Designing a minibinder for a Legionella RNA phosphodiesterase

The target is RNA 2',3'-cyclic phosphodiesterase from Legionella israelensis.

Target sequence: MSEQKSARYFFALWPDDKTAGRLYKAAVNAIKIADCKFIQASKLHITLIYLGAVDAKYLEQAQKIADQLHIKPFKLQISRLNQWRHAHLLWLGTENAPKELIQLFNHLKLKLKEIGYTSEKRIFIPHITVARRCHYDHTSTKIEPVEWQVKDFHLVKSTNTGQESVYESVASWPLLSR

Starting binder sequence: RRRRSRFRIRVSPDQRRRFGPILARARRLGPADGDDGDVLYEFDDDLIDELTDMMDINELINLSYQQ

A model of the two together, with the target as the first chain:
């Protein structure tokens, strides 16, 4: 049982501390139900591609794919609260995904499929999970918008301690104007 | 006021070893489609919360099953 079998990997957009704090506060302001448990600001992110439990060779190939991407920085406006009712999760989303975000996702997906990545069937919907244990129905609603200046993306290692997931950025790529 | 929910995930043999105790409390629905040893489990409201406490939410979303 190697350490790699216990760890999971994914590509993500990670907000800086200031933006994460604003997202967290927006979630707290929008969610009125006492039973929800909020996700820590430091864990807030948008997942691009979930890789799962993969070996070092696969991770090396995935990083080489990421090295080849040339996507410009973009602004992402987080403006809605939504619910995954069946999983008891609440998430923040955008009404208008920037073309750069869609290009980043599609390029990663298409290139990773060449090395064996099996993509999800669901349409890519950028989302930030903000609360769990949310039992009451929430109607999709507008929130006070949070602007996120996206300047990089990350390869994240997720390690489960038995009680929570701990995230570590193990590589990152700046989004470059040129 | 709470809403009742049922949630299904597709679990590989490795994940069955990792999450055995909580899966023993879920409803086993049988082998999933595909001949890879994956098994479907269904969680009720009480158990979904425990699952989201112990599983990475990204992994949970990736494993979620809809037909």
């Amino acid at each position: 049982m190697s350490e790699q079998k216990s760890a999971r990997y994914f590509f993500a957009l990670w907000p800086d501390d200031k933006t994460a704090g604003r997202l967290y506060k927006a979630a707290v302001n929008a969610i009125k139900i006492a039973d929800c448990k909020f996700i820590q600001a430091s864990k807030l992110h948008i997942t691009l591609i979930y890789l799962g439990a993969v070996d070092a060779k696969y991770l090396e190939q995935a990083q080489k794919i990421a090295d080849q991407l040339h996507i410009k920085p973009f602004k992402l406006q987080i403006s809605r609260l939504n619910q995954w009712r069946h999983a008891h999760l609440l998430w923040l989303g955008t009404e208008n995904a920037p073309k750069e975000l869609i290009q980043l996702f599609n390029h990663l997906k298409l290139k990773l499929k060449e090395i064996g990545y099996t993509s999800e069937k669901r349409i890519f919907i950028p989302h930030i999970t903000v609360a769990r244990r949310c039992h009451y129905d929430h109607t999709s609603t507008k929130i006070e918008p949070v602007e996120w200046q996206v300047k990089d993306f990350h390869l994240v290692k997720s390690t489960n301690t038995g009680q929570e997931s701990v995230y570590e950025s193990v590589a990152s790529w700046p989004l470059l104007s040129r | 006021r709470r809403r009742r929910s049922r949630f299904r995930i597709r679990v590989s043999p490795d994940q069955r070893r990792r999450f055995g105790p909580i899966l023993a409390r879920a409803r086993r629905l049988g082998p999933a489609d595909g001949d890879d040893g994956d098994v479907l489990y269904e969680f009720d409201d009480d158990l979904i919360d425990e699952l989201t406490d112990m599983m990475d939410i990204n992994e949970l979303i990736n494993l979620s099953y809809q037909q």

All structures and outcomes below are computed predictions, and none has been verified by measurement.

1. Q: Would you expect Asp45Ser + Ile48Thr to destabilise the binder–target complex? A: No, the complex is likely stabilised. Both replacements lie in the binder's second helix. Ser45 keeps the hydrogen bond that Asp45 makes to target His88, though with less packing, and Thr48 rests against target Ala87 and His88 as Ile48 does. Smaller polar side chains appear sufficient here, but the contacts do not explain the gain. This candidate becomes the parent sequence.

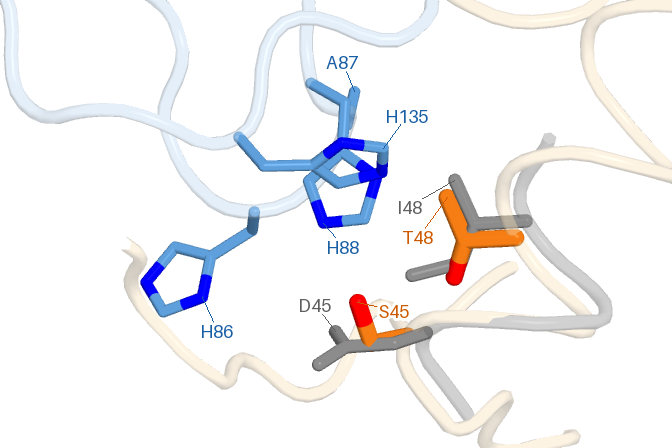
Asp45Ser + Ile48Thr near target Ala87, His88 and His135, with old side chains in gray, new ones in orange and target residues in blue. In every panel, a dashed line is a polar contact in that particular model; a bond that most other predictions lack is treated as absent in the text.

2. Q: Is the Asp49Phe + Asn62Ser variant predicted to lose affinity for the target? A: Yes, predicted affinity drops sharply, and the binder cannot be placed reliably. In the parent, Asp49 on helix 2 hydrogen-bonds to target His88 and His135 and forms a salt bridge with Arg133. Phenylalanine can do neither, which may account for the loss, although serine also shortens binder Asn62, a helix 3 residue lying against target Tyr50.

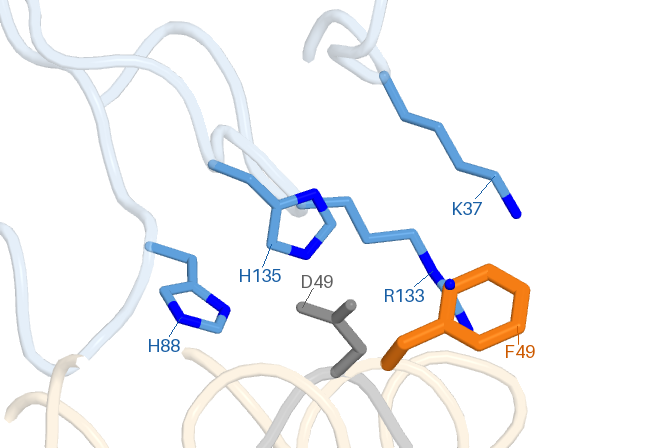
Asp49Phe, placed on the parent's pose, near target His88, Arg133 and His135.

3. Q: What happens to predicted binding in the Asp14His + Ser45Ile variant? A: It likely goes far down, and no dependable pose emerges. Binder Asp14, in helix 1, has no lasting contact with the target, whereas Ser45 hydrogen-bonds to target His88. Isoleucine is bulkier and cannot make that bond, so it is the more obvious suspect, but an indirect effect of His14 remains possible.

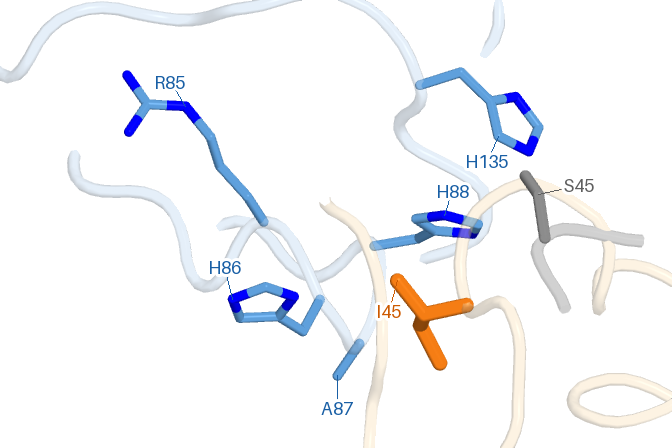
Ser45Ile, placed on the parent's pose, near target His86, His88 and His135.

4. Q: True or false: Thr48Ile + Asn58Asp is predicted to make the binder weaker. A: True, it is predicted to become weaker. Asn58, in helix 3, packs against target Phe10 and Tyr50 and hydrogen-bonds to target His45, Thr47 and Tyr167. In a shifted pose, Asp58 trades all of this for a hydrogen bond to target Thr129, and Ile48 touches target Ala87 but not His88. Aspartate resembles asparagine in shape, but it is charged and lacks the amide donor, which this site may need.

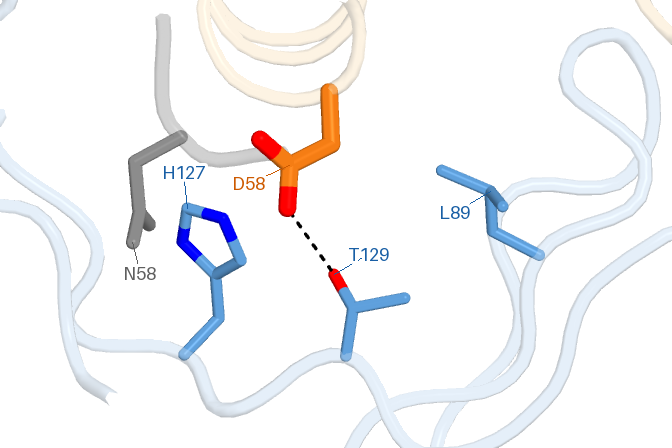
Asn58Asp near target Leu89, His127 and Thr129, with the parent overlaid on the candidate's pose.

5. Q: Would you expect Arg3Asn + Asp49Glu + Thr52Val + Asn58Arg to destabilise the complex? A: Yes, it is likely much less stable, and the binder docks differently. Arg58 only grazes target Glu120 and Arg122, abandoning the asparagine's network. Glu49 pairs with target Lys43 instead of Arg133, and Val52 settles on target Leu89 and Thr129. In the binder's N-terminal loop, Asn3 keeps a backbone bond to target His135 but loses the salt bridge to Asp137. Disturbing both polar anchors, 49 and 58, plausibly undoes the original pose.

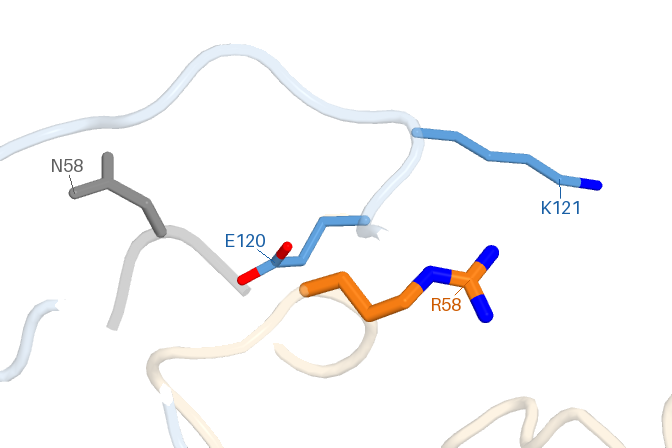
Asn58Arg near target Glu120 and Lys121, with the parent overlaid on the candidate's pose.

6. Q: Is the Val11Phe + Asp46Glu + Met54Leu + Ser64Met variant predicted to lose affinity? A: No, it gains predicted affinity. In helix 3, Ser64 hydrogen-bonds to target Arg122, while Met64 instead packs against target Trp84 and Ala87, a nonpolar surface suited to its flexible chain. Binder Ile61 gains contact with target His127 and binder Tyr65 with Arg122, though the N-terminal loop loses contacts. Leu54 preserves the backbone bond to target Asn160, and positions 11 and 46 remain without steady contacts. The extra packing may explain the gain, but no replacement is tested alone. All four enter the parent sequence.

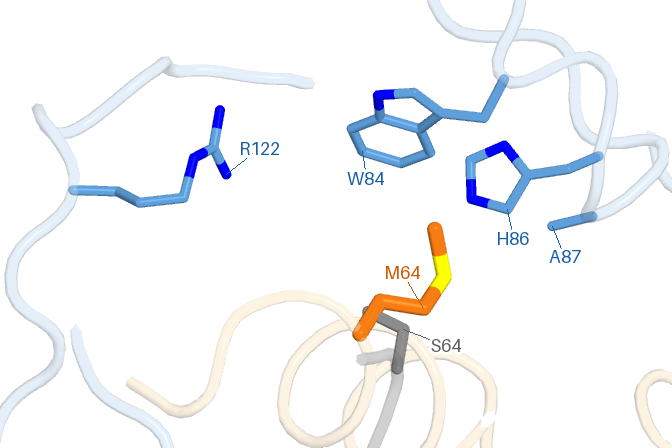
Ser64Met near target Trp84, Ala87 and Arg122.

7. Q: What happens to predicted binding in the Phe7Tyr + Arg18Glu + Glu50Leu + Leu54Ile variant? A: It likely falls steeply. In helix 1, Glu18 turns a like-charge encounter with target Arg8 into a salt bridge, yet that is not enough. Phe7, in a binder loop, packs on target His86 and Ala87, while Tyr7 keeps only His86, and binder Met64 leaves target Trp84. Leu50 loses a marginal contact with target Arg133, and Ile54 keeps the backbone bond to Asn160. The lost packing may contribute, but these modest changes hardly explain so large a drop.

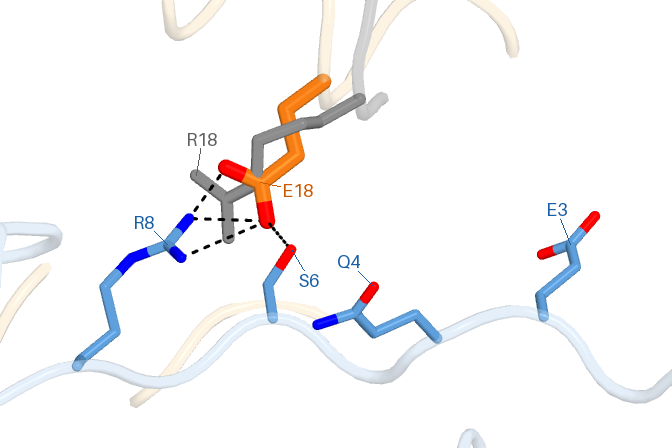
Arg18Glu near target Gln4, Ser6 and Arg8.

8. Q: True or false: Arg18Lys + Met55Phe + Ile61Met + Gln67Arg is predicted to weaken the binder. A: True, predicted binding becomes much weaker. Ile61, in helix 3, fits against target Trp84, Leu89 and His127, but Met61 reaches only Trp84. The pose shifts, and binder Asp56 loses its hydrogen bond to target Tyr167 and its packing there. Lys18 and Phe55 merely brush the target, and Arg67 makes no steady contact. Isoleucine's branched shape may help seat this helix.

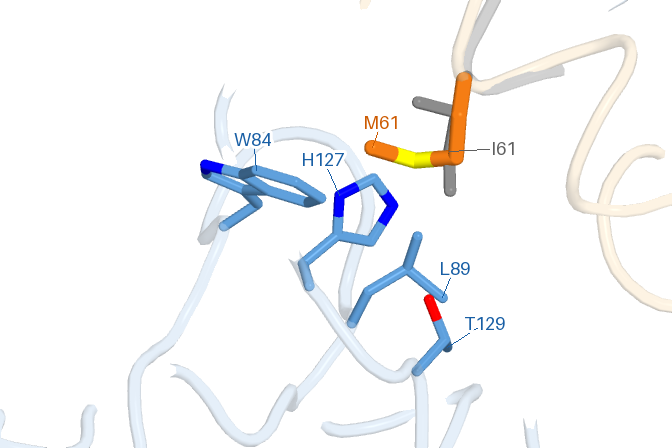
Ile61Met near target Trp84, Leu89 and His127.

9. Q: Would you expect Arg17Gln + Asp53Val to destabilise the complex? A: Yes, it is likely destabilised severely. Asp53, in helix 2, forms salt bridges with target Arg132 and Arg133. Val53 instead touches target Gln163 and makes a backbone bond to Asn160, while binder Phe7, Thr48 and Asp56 each lose some packing. Position 17 has no steady contact in either form, so removing the negative charge beside two arginines is the likelier cause.

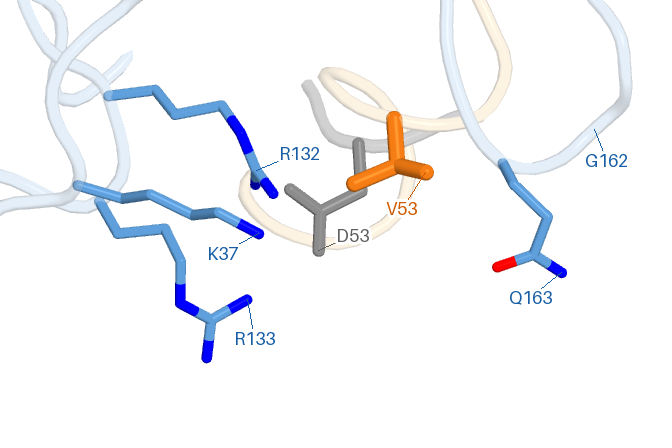
Asp53Val near target Arg132, Arg133 and Gln163.

10. Q: Is the Arg18Asp + Tyr65Asp variant predicted to lose affinity? A: Yes, predicted affinity is lost, even though both aspartates form salt bridges, Asp18 with target Arg8 and Asp65 with target Arg122. In helix 3, Tyr65 packs against target Trp84 and Arg122, whereas Asp65 gives up Trp84 and sits by the acidic Glu120. Charged groups pay to shed water, so the new pairs may not make up for the missing aromatic packing.

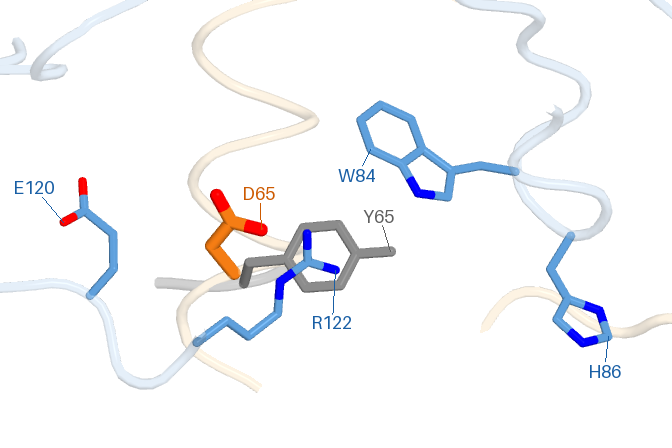
Tyr65Asp near target Trp84, Glu120 and Arg122.

11. Q: What happens to predicted binding in the Phe7Met + Ser45Asp + Asp49Leu + Asp53Glu variant? A: It likely goes down. Leu49 packs on target His88 but cannot reproduce the aspartate's hydrogen bonds or salt bridge. Glu53 pairs with target Arg133 but not Arg132, Met7 keeps target His86 but not Ala87, and Asp45 has no steady contact. New packing by binder Thr52, Ile57 and Leu60 apparently cannot offset the thinner polar network.

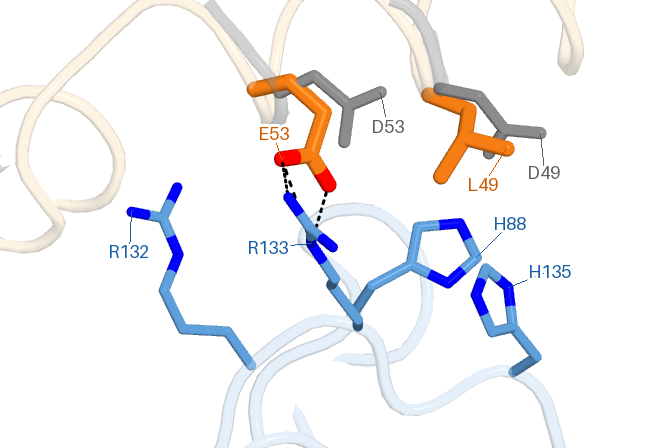
Asp49Leu + Asp53Glu near target His88, Arg132, Arg133 and His135, with the parent overlaid on the candidate's pose.

12. Q: True or false: Phe7Trp + Asp49Leu + Thr52Met + Ile57Ala is predicted to weaken the binder. A: True, it is predicted to be far weaker, with no trustworthy pose. Leu49 again removes the acidic anchor, and Ala57 cuts back the helix 3 side chain that packs on target Leu89 and Thr129. Trp7 and Met52 add bulk where the parent meets target His86, Ala87 and Arg132. Since the previous candidate carries Leu49 and suffers less, the accompanying replacements probably matter too.

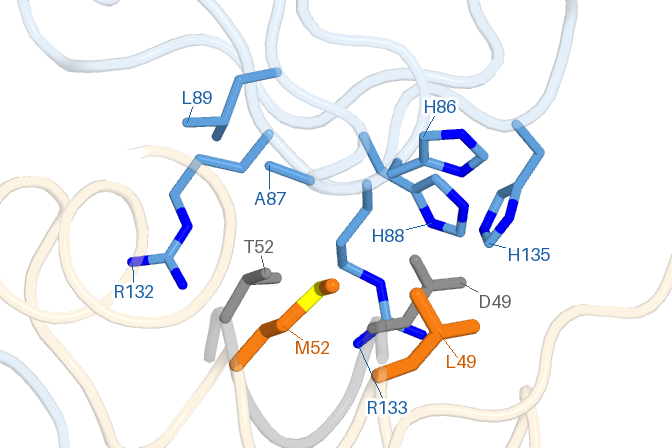
Asp49Leu + Thr52Met near target His88, Arg132, Arg133 and His135.

13. Q: Would you expect Asp53Trp + Gln66Arg to destabilise the complex? A: Yes, the predicted loss of stability is large. Trp53 lies against target Lys37 and Arg133 but cannot replace the aspartate's salt bridges. The pose shifts, and binder Phe7, Thr48 and Asp49 lose packing. Arg66, in the C-terminal tail, packs on target Glu120, which Gln66 only skims. The result fits a need for an acid at 53, although Arg66 may share the blame.

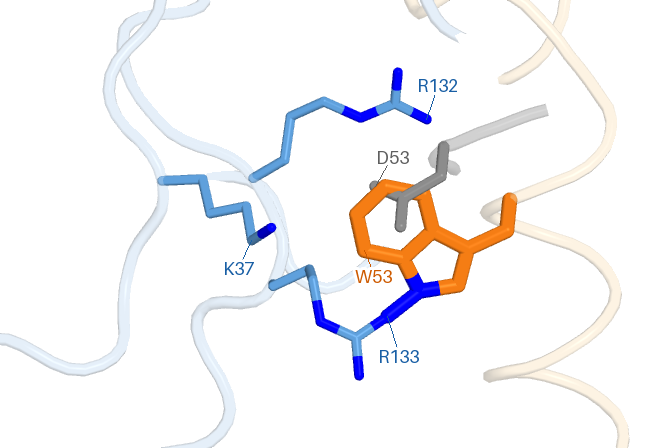
Asp53Trp near target Lys37, Arg132 and Arg133.

14. Q: Is the Arg17Leu + Thr48Leu + Leu54Val + Glu59Arg variant predicted to lose affinity? A: Yes, it loses a great deal of predicted affinity, and its placement is uncertain. Glu59, in helix 3, rests on target Tyr50, and an arginine there could be repelled by nearby target Arg8. Leu48 enlarges the side chain against target Ala87 and His88, while valine is a poorer helix former than Leu54. Position 17 has no steady contact in the parent. Without a pose, the cause stays open.

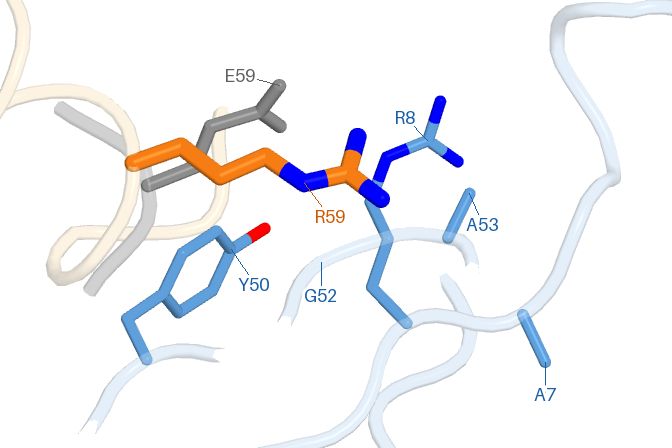
Glu59Arg, placed on the parent's pose, near target Arg8 and Tyr50.

15. Q: What happens to predicted binding in the Arg3Tyr + Asp53Glu variant? A: It likely stays put. Arg3 has no steady contact in this parent, whereas Tyr3 hydrogen-bonds to target Gln83 and the backbones of Arg85, Cys134 and His135, and packs against neighbours including His88 and Tyr136. Glu53 keeps the salt bridge to target Arg133 and swaps the one with Arg132 for Lys37. Keeping an acid seems tolerable, but the added contacts bring no clear gain, perhaps because ordering a loose loop has a cost. The parent sequence stays.

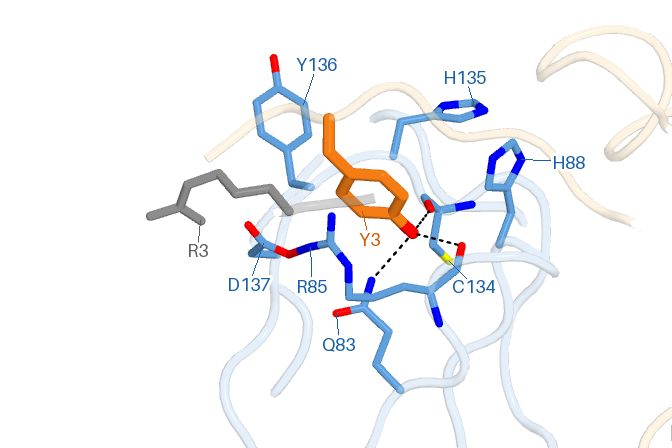
Arg3Tyr near target Gln83, Arg85, His135 and Tyr136, with the parent overlaid on the candidate's pose.

16. Q: True or false: Ser5Phe + Arg18Lys + Asp56Asn + Ile57Phe is predicted to weaken the binder. A: True, predicted binding weakens greatly, and no reliable pose is found. Asp56, in the loop between helices 2 and 3, hydrogen-bonds to target Ser158, Ser165 and Tyr167, and a neutral amide may accept those bonds less well. Phe57 may be too large for the isoleucine's place on target Leu89 and Thr129. Phe5 and Lys18 alter peripheral contacts with target His86 and Arg8, and their share is unknown.

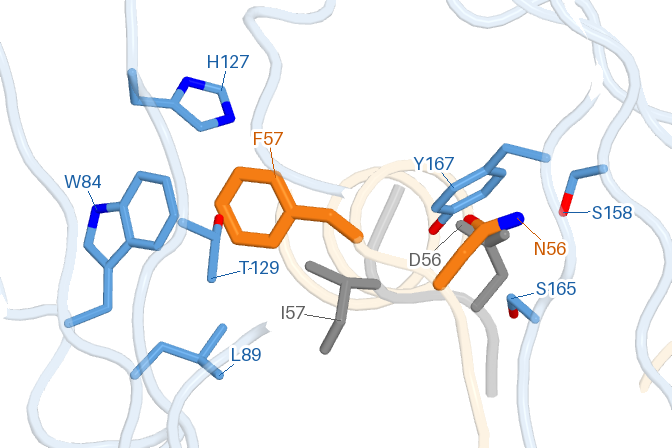
Asp56Asn + Ile57Phe, placed on the parent's pose, near target Leu89, Thr129, Ser158, Ser165 and Tyr167.

17. Q: Would you expect Met64Tyr + Gln66Arg to destabilise the complex? A: Yes, it is likely destabilised substantially. Tyr64 still packs on target Trp84 but exchanges Ala87 for His86, and the pose shifts. Arg66, like Gln66, scarcely reaches target Glu120. A rigid ring may fit less well than methionine, though Arg66 also appears in candidate 13 and cannot be cleared.

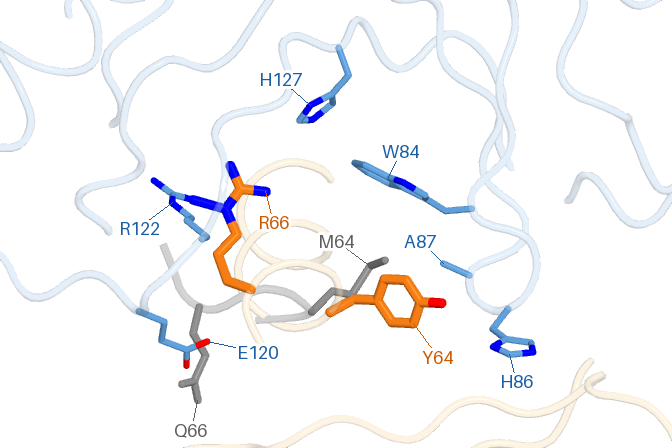
Met64Tyr + Gln66Arg near target Trp84, His86, Ala87 and Glu120.

The best design is candidate 6, which carries Val11Phe + Asp45Ser + Asp46Glu + Ile48Thr + Met54Leu + Ser64Met. It is predicted to bind far better than the starting binder, and its interface is modelled with confidence.

Final binder sequence: RRRRSRFRIRFSPDQRRRFGPILARARRLGPADGDDGDVLYEFDSELTDELTDLMDINELINLMYQQ

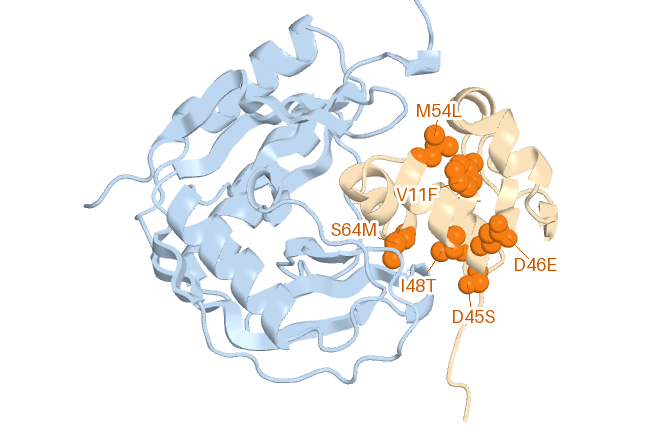
The final complex, with the target in pale blue, the binder in pale orange and side chains that differ from the start as orange spheres.

What does this target want from a binder? Replacements are always tested in groups, so each preference is an inference. The predictions favor acids at binder positions 49 and 53 facing target Arg132 and Arg133, with Asp49 also bonding to His88 and His135. They favor Asp56 against target Ser158, Ser165 and Tyr167, and the neutral amide of Asn58 against target His45, Thr47 and Tyr167. Medium-sized nonpolar side chains (Ile57, Ile61 and Met64), together with Tyr65, suit the surface around target Trp84 and Leu89. Small polar residues at 45 and 48, along with Phe7, suit the stretch from target His86 to His88.

The predictions disfavor hydrophobic replacements for the acids at 49 and 53, a charge at 58, and aromatic rings at 57 or 64. New salt bridges at 18 or 65 and extra contacts from the N-terminal loop bring no predicted net benefit in the combinations tried.